# Shaping a minibinder to an RNA 2',3'-cyclic phosphodiesterase

How can a small helical protein hold on to a surface that mixes greasy side chains, charges and exposed loop backbone? Nonpolar groups gain from being covered, while polar groups need partners to replace the water they give up. Here a 63-residue minibinder meets that problem on an RNA 2',3'-cyclic phosphodiesterase from unclassified Alcaligenaceae, whose sequence may represent one domain.

Target: MRLFFAYWPSPVKAAEIVPWVDGAHALYGGRPMRTDTLHMTLAFLGPADAGRIRAVTEACVNWRLPTGPMVLREPGCFRNAKVVWLGPESSGPSSPAWLHAAHDQLWSHLAPLGWPASGSAFRPHVSLLRNARPADLSALRGTPVHWTPERCVLVASTPTATRSRYTMLAEIPLRPEAP

Starting binder: SSVRERLRQMSKDELYREVQRVYAIRFFGSPPPDSTPLERNLTDDEYDLLMEILQEKIEAEAR

Modelled complex:
């Protein structure tokens, strides 16, 4: 069982991402992500002892994370993980600074609970395909997806022989930025 | 030697840190700033082994 925090799309928003999944799958093969498993990971925690699970589950309902607009339009590939993904614009006026702040804020909450602080670069993404590592993504196109997340959830992932099963353990309240 | 033997010698806290290091390499292409730059990327099987060994240490301590 592996834990992670993610922004989770509504069914309507997930359905807007599906054409990107289908387009990527038709071009590159691999294993397409199911509609009900589409998400944007903010923090991967991995396996955790019962004490850590209880602590984060009980604490996170008192946390607050920002939410805000993003536009999913830039495909990418994590070649080591063999994941094709769709992300927000990485630079320019549409790049969501609030999202990077949300990531940093989440890790500041996690550190006192015993997860080592991650100093790594955050690359916001929604996975489209697993087991795919195309050399060139230029053919992958679609309608940009405008998304203001309404849910951030703590998820337990249990690997099976073919895919992961997800269980929602808790939810972090989201707040729009105050004036 | 073996990645298994190395991972078994690590403490639970060291394994929690190793999970974050390997995740960063696999997904972002670079280790966290405080990681050792000489440590290699784990294979897919070694990554799964890391998760298995951390889970085993968790379960052993719960007994």
């Amino acid at each position: 069982m592996r834990l992670f925090f993610a922004y989770w799309p509504s069914p309507v928003k997930a359905a807007e991402i599906v054409p990107w999944v289908d387009g990527a799958h038709a071009l590159y093969g691999g294993r397409p992500m199911r509609t009900d498993t589409l998400h944007m990971t903010l923090a991967f925690l991995g396996p955790a002892d019962a004490g850590r699970i209880r602590a984060v589950t009980e604490a996170c309902v008192n946390w607050r994370l920002p939410t805000g607009p993003m536009v999913l339009r830039e495909p990418g590939c994590f070649r080591n993980a063999k994941v094709v993904w769709l992300g927000p614009e990485s630079s320019g006026p549409s790049s969501p600074a609030w999202l990077h702040a949300a990531h940093d804020q989440l890790w500041s909450h996690l550190a006192p609970l015993g997860w080592p602080a991650s100093g790594s670069a955050f690359r916001p993404h929604v996975s489209l395909l697993r087991n795919a590592r195309p050399a060139d993504l230029s053919a992958l196109r679609g309608t940009p997806v405008h998304w203001t997340p309404e849910r951030c959830v703590l998820v337990a992932s249990t690997p099976t022989a073919t895919r992961s099963r997800y269980t929602m353990l808790a939810e972090i309240p989201l707040r729009p930025e105050a004036p | 030697s073996s990645v298994r033997e190395r991972l078994r010698q690590m403490s639970k806290d060291e394994l929690y840190r190793e999970v974050q290091r390997v995740y960063a390499i696999r997904f972002f292409g670079s280790p966290p700033p405080d990681s050792t730059p000489l440590e290699r990327n784990l294979t897919d099987d070694e990554y799964d082994l890391l998760m298995e060994i951390l889970q085993e240490k968790i379960e052993a301590e719960a007994r």

All structures and binding effects here are predictions, and experiments might show otherwise. Each trial makes one mutation in the binder and compares it with the best design so far, initially the starting sequence.

## Trial 1: Asp44→Gln

Problem: What happens when this acid in helix 3 becomes a neutral amide?

Solution: Predicted binding is weaker, and the mutation is dropped. Asp44 forms a salt bridge with the target's Lys82. Glutamine can hydrogen-bond but has no charge to offer, which probably explains the loss, although the variant's placement is too uncertain to check.

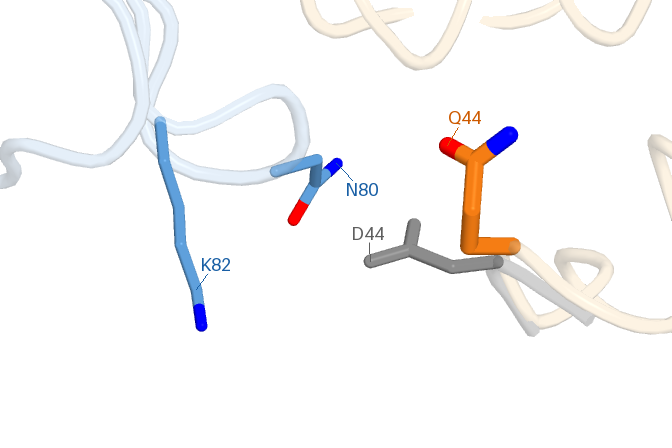
Asp44→Gln beside the target's Asn80 and Lys82, with the old side chain gray, the new one orange and target residues blue. Here and below, any dashes link polar atoms that lie close in one sampled model; the discussion ignores those that don't recur across predictions.

## Trial 2: Ile58→Arg

Problem: How does a long, charged side chain fare late in helix 3?

Solution: The mutation is predicted to be very harmful. Ile58 rests against the target's Pro47, Ala48 and Asp49. Arginine might seem a partner for that aspartate, but no reliable binding arrangement emerges. This loop appears to prefer compact, nonpolar cover, so isoleucine stays.

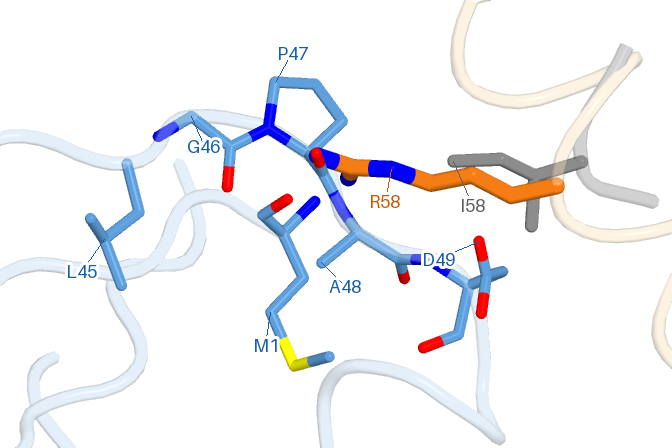
Ile58→Arg, overlaid on the earlier design's pose, with target residues Pro47, Ala48 and Asp49.

## Trial 3: Tyr16→Val

Problem: Can a small, branched residue replace this helix 2 aromatic?

Solution: Predicted binding is much weaker, so tyrosine remains. Tyr16 lies against the target's Ala48, Arg52 and Pro116, and hydrogen-bonds to Arg52 and to Asp49, including its backbone. The variant has no dependable pose, but valine lacks both the reach and the hydroxyl that these interactions presumably need.

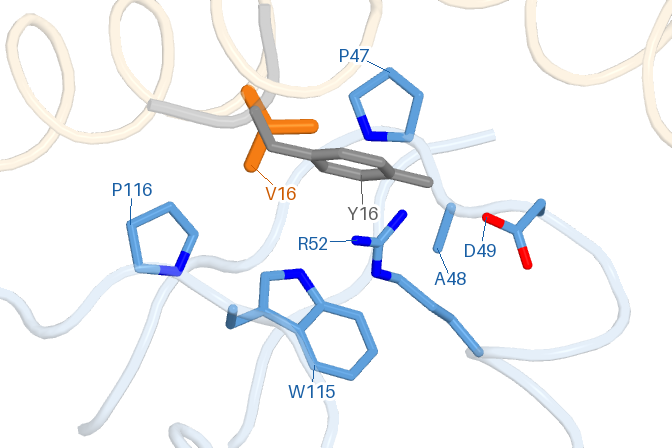
Tyr16→Val, overlaid on the earlier design's pose, among target residues Ala48, Asp49, Arg52 and Pro116.

## Trial 4: Arg26→Leu

Problem: What does a hydrophobic replacement do at this helix 2 position?

Solution: Leucine is predicted to be very harmful and is discarded. Arg26 only grazes the target's Phe78, Asn80 and Ala81, and the variant cannot be placed with confidence. Such light contact does not explain so large a loss.

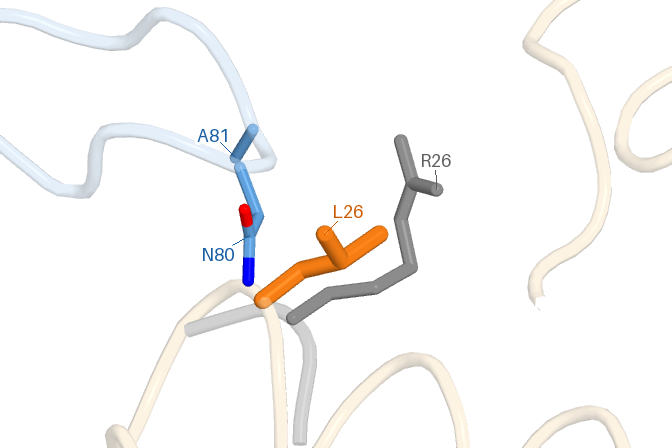
Arg26→Leu near the target's Asn80 and Ala81.

## Trial 5: Pro33→Leu

Problem: What follows from exchanging a proline in the binder's loop for leucine?

Solution: Predicted binding weakens, and proline is kept. Pro33 sits against the target's Gly119, where the absence of a side chain allows close approach. Proline's ring restricts the backbone, so leucine may loosen the binder's loop, though its position is unresolved.

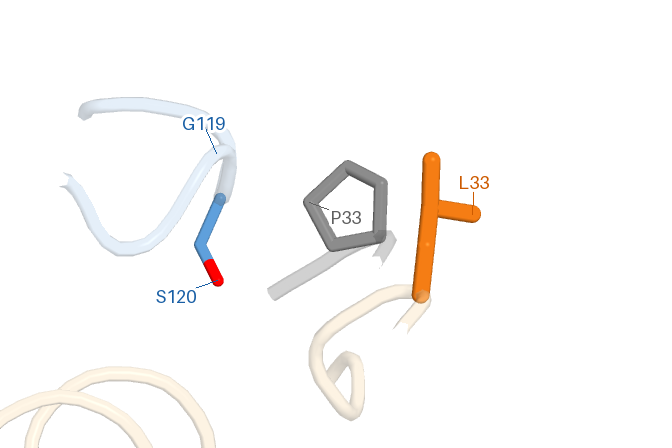
Pro33→Leu next to the target's Gly119 and Ser120.

## Trial 6: Phe27→Met

Problem: Will a flexible nonpolar chain serve in place of this helix 2 ring?

Solution: Methionine is predicted to be harmful and is not adopted. Phe27 leans on the target's Phe78 and Ala81, whereas the variant has no trustworthy pose. Greasiness alone seems insufficient, and a flat, rigid ring may fit better.

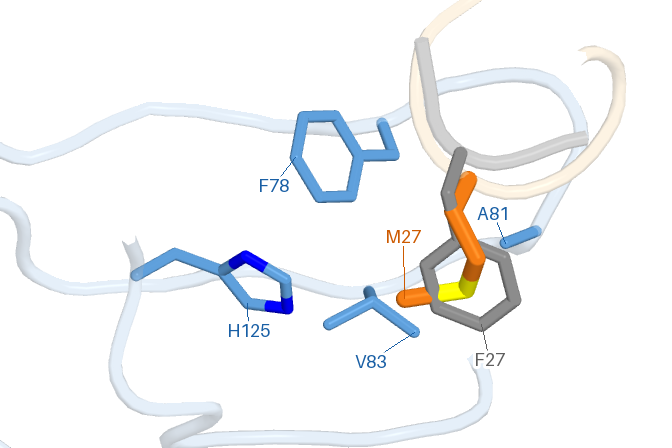
Phe27→Met with the target's Phe78, Ala81, Val83 and His125.

## Trial 7: Tyr23→Glu

Problem: What is the effect of an acid midway along helix 2?

Solution: Predicted binding is far weaker, so Tyr23 stays. Its ring meets Phe44 on a target strand. The variant's arrangement is uncertain, but glutamate would remove that aromatic packing and bring a charge to a nonpolar surface, both likely costs.

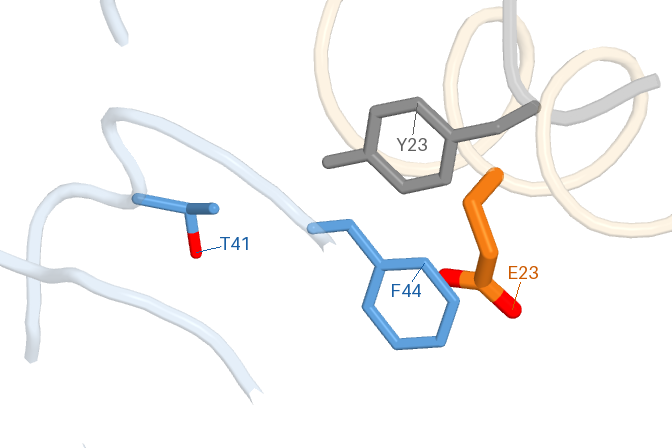
Tyr23→Glu beside the target's Thr41 and Phe44.

## Trial 8: Arg26→His

Problem: How does a polar ring compare with arginine here?

Solution: Predicted binding is weaker, though less severely than with leucine, and histidine is set aside. No firm pose replaces arginine's glancing contact with the target's Phe78, Asn80 and Ala81. Histidine is shorter and mostly uncharged, and either difference could matter.

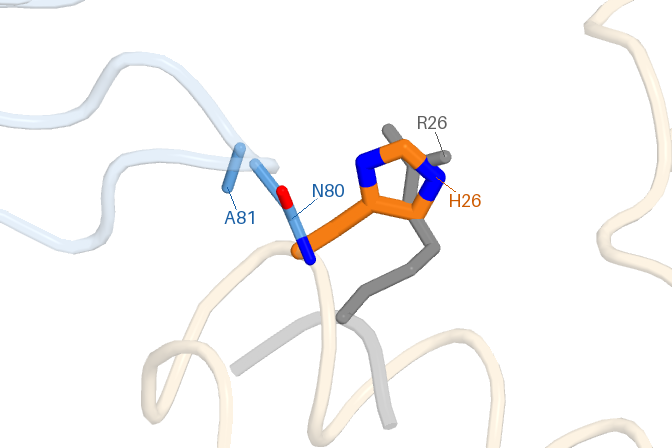
Arg26→His near the target's Asn80 and Ala81.

## Trial 9: Arg26→Ala

Problem: What if this side chain is trimmed to a methyl group?

Solution: The trim is predicted to be very harmful, and arginine remains. Alanine favors helices and is unlikely to clash, yet the complex becomes uncertain. Arginine therefore seems to contribute something that its slight contact with the target does not reveal.

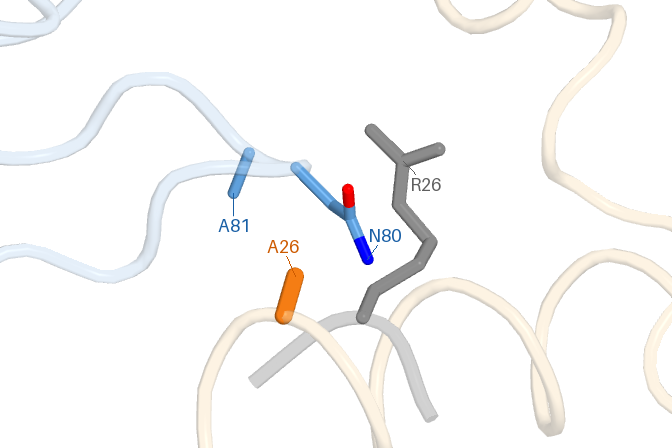
Arg26→Ala alongside the target's Asn80 and Ala81.

## Trial 10: Arg26→Glu

Problem: What does reversing the charge do?

Solution: Predicted binding is much weaker, and glutamate is rejected with no reliable pose to inspect. Charge repulsion cannot be the whole story at this position, since neutral leucine and alanine also bring large losses.

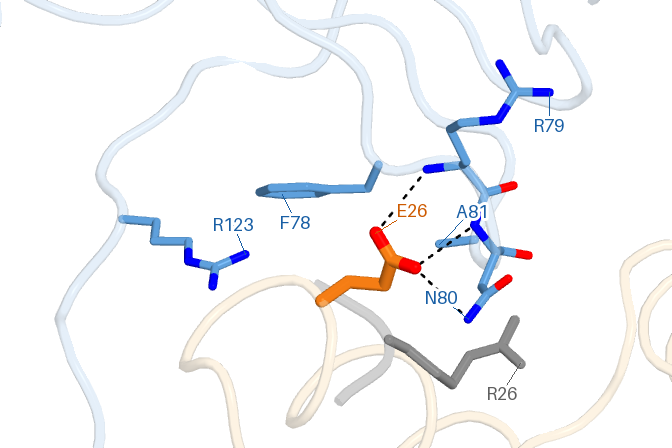
Arg26→Glu with the target's Phe78, Arg79, Asn80, Ala81 and Arg123.

## Trial 11: Gln55→Arg

Problem: How does helix 3 respond when this amide gives way to a positive charge?

Solution: The mutation is predicted to be harmful, so glutamine stays. Gln55 only brushes the target's Met1 and Pro47, and the variant's placement is unclear. Extra bulk or charge may be unwelcome, but the contacts do not settle the cause.

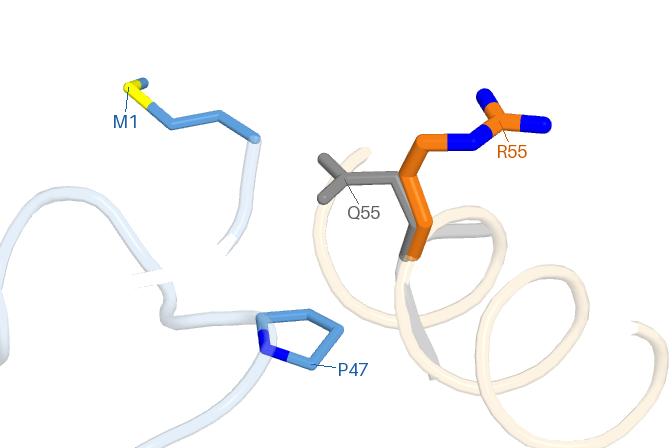
Gln55→Arg by the target's Met1 and Pro47.

## Trial 12: Leu54→Lys

Problem: Can lysine's long chain stand in for this helix 3 leucine?

Solution: Predicted binding becomes far weaker, and leucine is retained. Leu54 covers the nonpolar ring of the target's Pro47. Lysine yields no convincing pose, and as at binder position 58, trading a branched hydrocarbon for a charge probably spoils the packing on this loop.

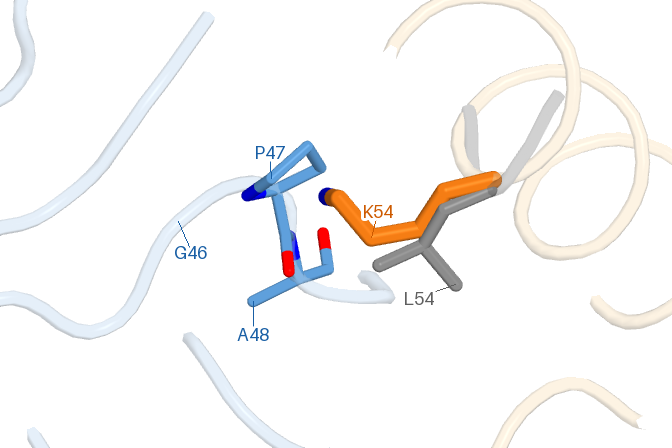
Leu54→Lys, overlaid on the earlier design's pose, with the target's Gly46, Pro47 and Ala48.

## Trial 13: Phe28→Gln

Problem: What happens when an aromatic at the end of helix 2 becomes an amide?

Solution: Predicted binding is much stronger, and this becomes the best design so far. Phe28 packs against the target's Ala121, Phe122 and Arg123, while Gln28 only skims those residues, Phe78 and Ser120.

Elsewhere, the binder's Tyr16 gains packing on the target's Trp115 and a hydrogen bond to the Pro116 backbone. The binder's Gln55 gains a hydrogen bond to the target's Ala48 backbone. Salt bridges from the binder's Lys12 and Asp13 to the target's Asp49 and Arg52, respectively, disappear, as does Lys12's unfavorable closeness to Arg52. A slimmer, polar side chain may suit the exposed loop backbone and let the whole binder settle differently.

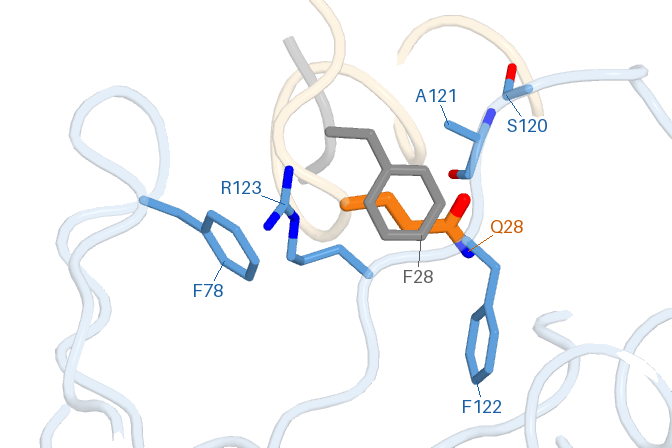
Phe28→Gln among the target's Phe78, Ser120, Ala121, Phe122 and Arg123.

## Trial 14: Arg26→Val

Problem: With Gln28 in place, how does valine fare at position 26?

Solution: Valine is predicted to be very harmful and is dropped. Both it and Arg26 rest on the target's Ala81, so the contacts leave the loss unexplained. Every replacement tried is shorter than arginine and lacks its full positive charge, suggesting that reach or charge matters, perhaps within the binder itself.

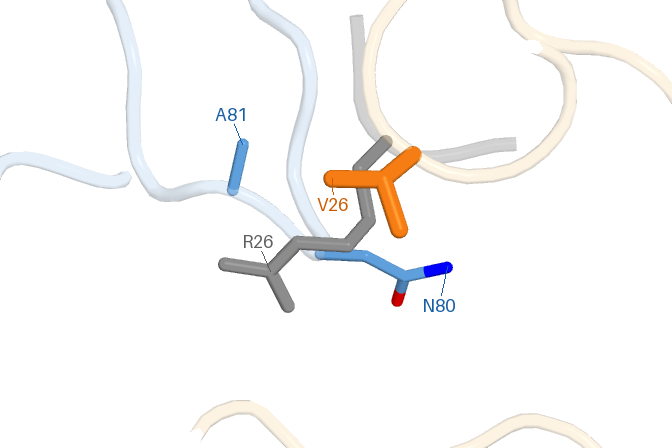
Arg26→Val near the target's Asn80 and Ala81.

## Trial 15: Ile25→Met

Problem: What does an unbranched nonpolar chain do at this helix 2 site?

Solution: The mutation is predicted to be harmless but brings no clear gain, so isoleucine stays. Ile25 scarcely reaches the target's Asn80, and Met25 makes no lasting contact. The binder's Arg26 also loses its packing on the target's Ala81, suggesting that this contact is not why arginine matters.

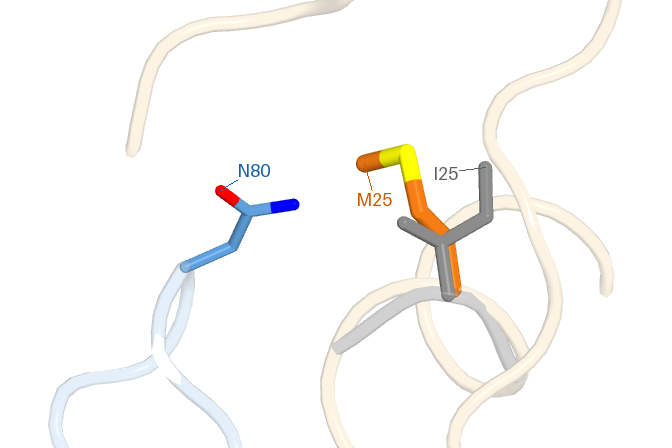
Ile25→Met beside the target's Asn80.

## Trial 16: Phe27→Tyr

Problem: What comes of adding a hydroxyl to this ring?

Solution: Tyrosine is predicted to be helpful and joins Gln28 in the best design so far. Either ring lies against the target's Ala81, and no new hydrogen bond appears. The gains are in the binder's loop, where Pro32 now meets the target's Ser118 and Ser120, and Pro33 meets Gly119. Unlike methionine, tyrosine preserves the ring, and it may subtly shift how the binder sits.

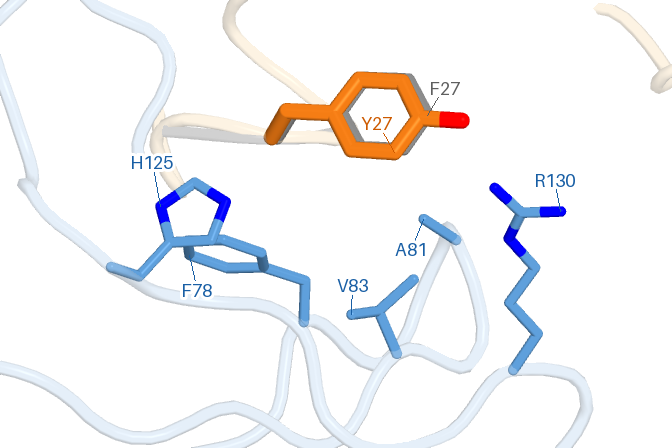
Phe27→Tyr with the target's Phe78, Ala81, Val83, His125 and Arg130.

## Trial 17: Ala24→Tyr

Problem: What results from placing a large ring at this small helix 2 position?

Solution: Predicted binding is far weaker, and alanine is kept. Ala24 hardly contacts the target's Ser120, whereas Tyr24 presses against Ser118 and Ser120. The binder's Tyr16 and Tyr27 also gain packing on the target's Arg52 and Phe78, respectively.

However, Tyr16 loses its hydrogen bond to the target's Pro116 backbone, the binder's Gln28 leaves the target's Phe122, and the binder's Pro32 leaves Ser118. The ring probably acts as a wedge, adding contact while disturbing a better fit.

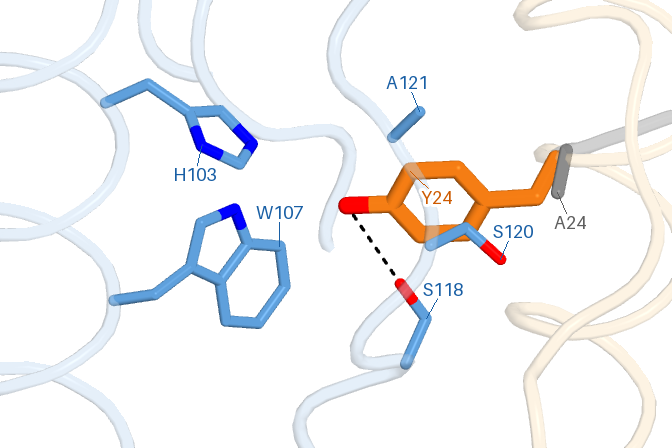
Ala24→Tyr with the target's Trp107, Ser118, Ser120 and Ala121.

## The resulting design

The best design overall carries Phe27→Tyr + Phe28→Gln. Its predicted binding is much stronger than the starting binder's, and its interface is modelled with confidence.

Final binder: SSVRERLRQMSKDELYREVQRVYAIRYQGSPPPDSTPLERNLTDDEYDLLMEILQEKIEAEAR

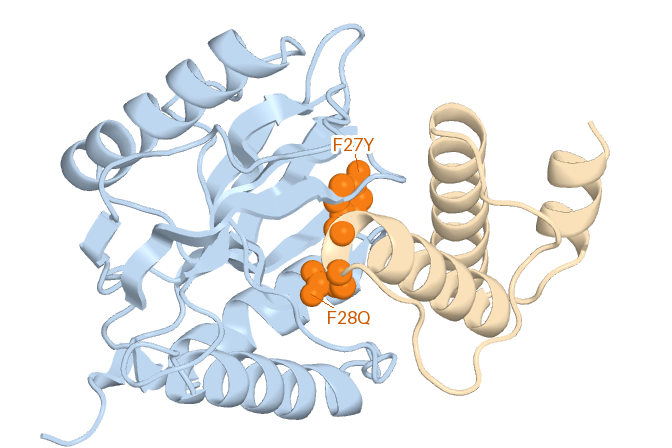
The final complex, with the target pale blue, the binder pale orange and the side chains of Phe27→Tyr + Phe28→Gln as orange spheres.

## What this target wants from a binder

The predictions favor nonpolar cover for the target's Phe44 and Pro47. The binder's Val19, Tyr23 and Met51 cover Phe44, while Met51, Leu54 and Ile58 cover Pro47. They also favor polar partners for exposed target backbone: the binder's Tyr16 bonds to Pro116, Gln20 to Phe44, Gln55 to Ala48, and Gln28, in the final model, to Arg123. The binder's Asp48 pairs with the target's Arg2. Val19, Gln20, Asp48 and Met51 are never mutated, so their importance is inferred from contacts alone.

Among the binder residues tried, the predictions prefer tyrosine at 16, 23 and 27, glutamine at 28, proline at 33, aspartate at 44 and, for unclear reasons, arginine at 26. Position 25 accepts isoleucine or methionine. They argue against introducing charges at 23, 54, 55 or 58, shrinking Tyr16, or placing bulky rings at 24 or 28, where added packing accompanies weaker predicted binding.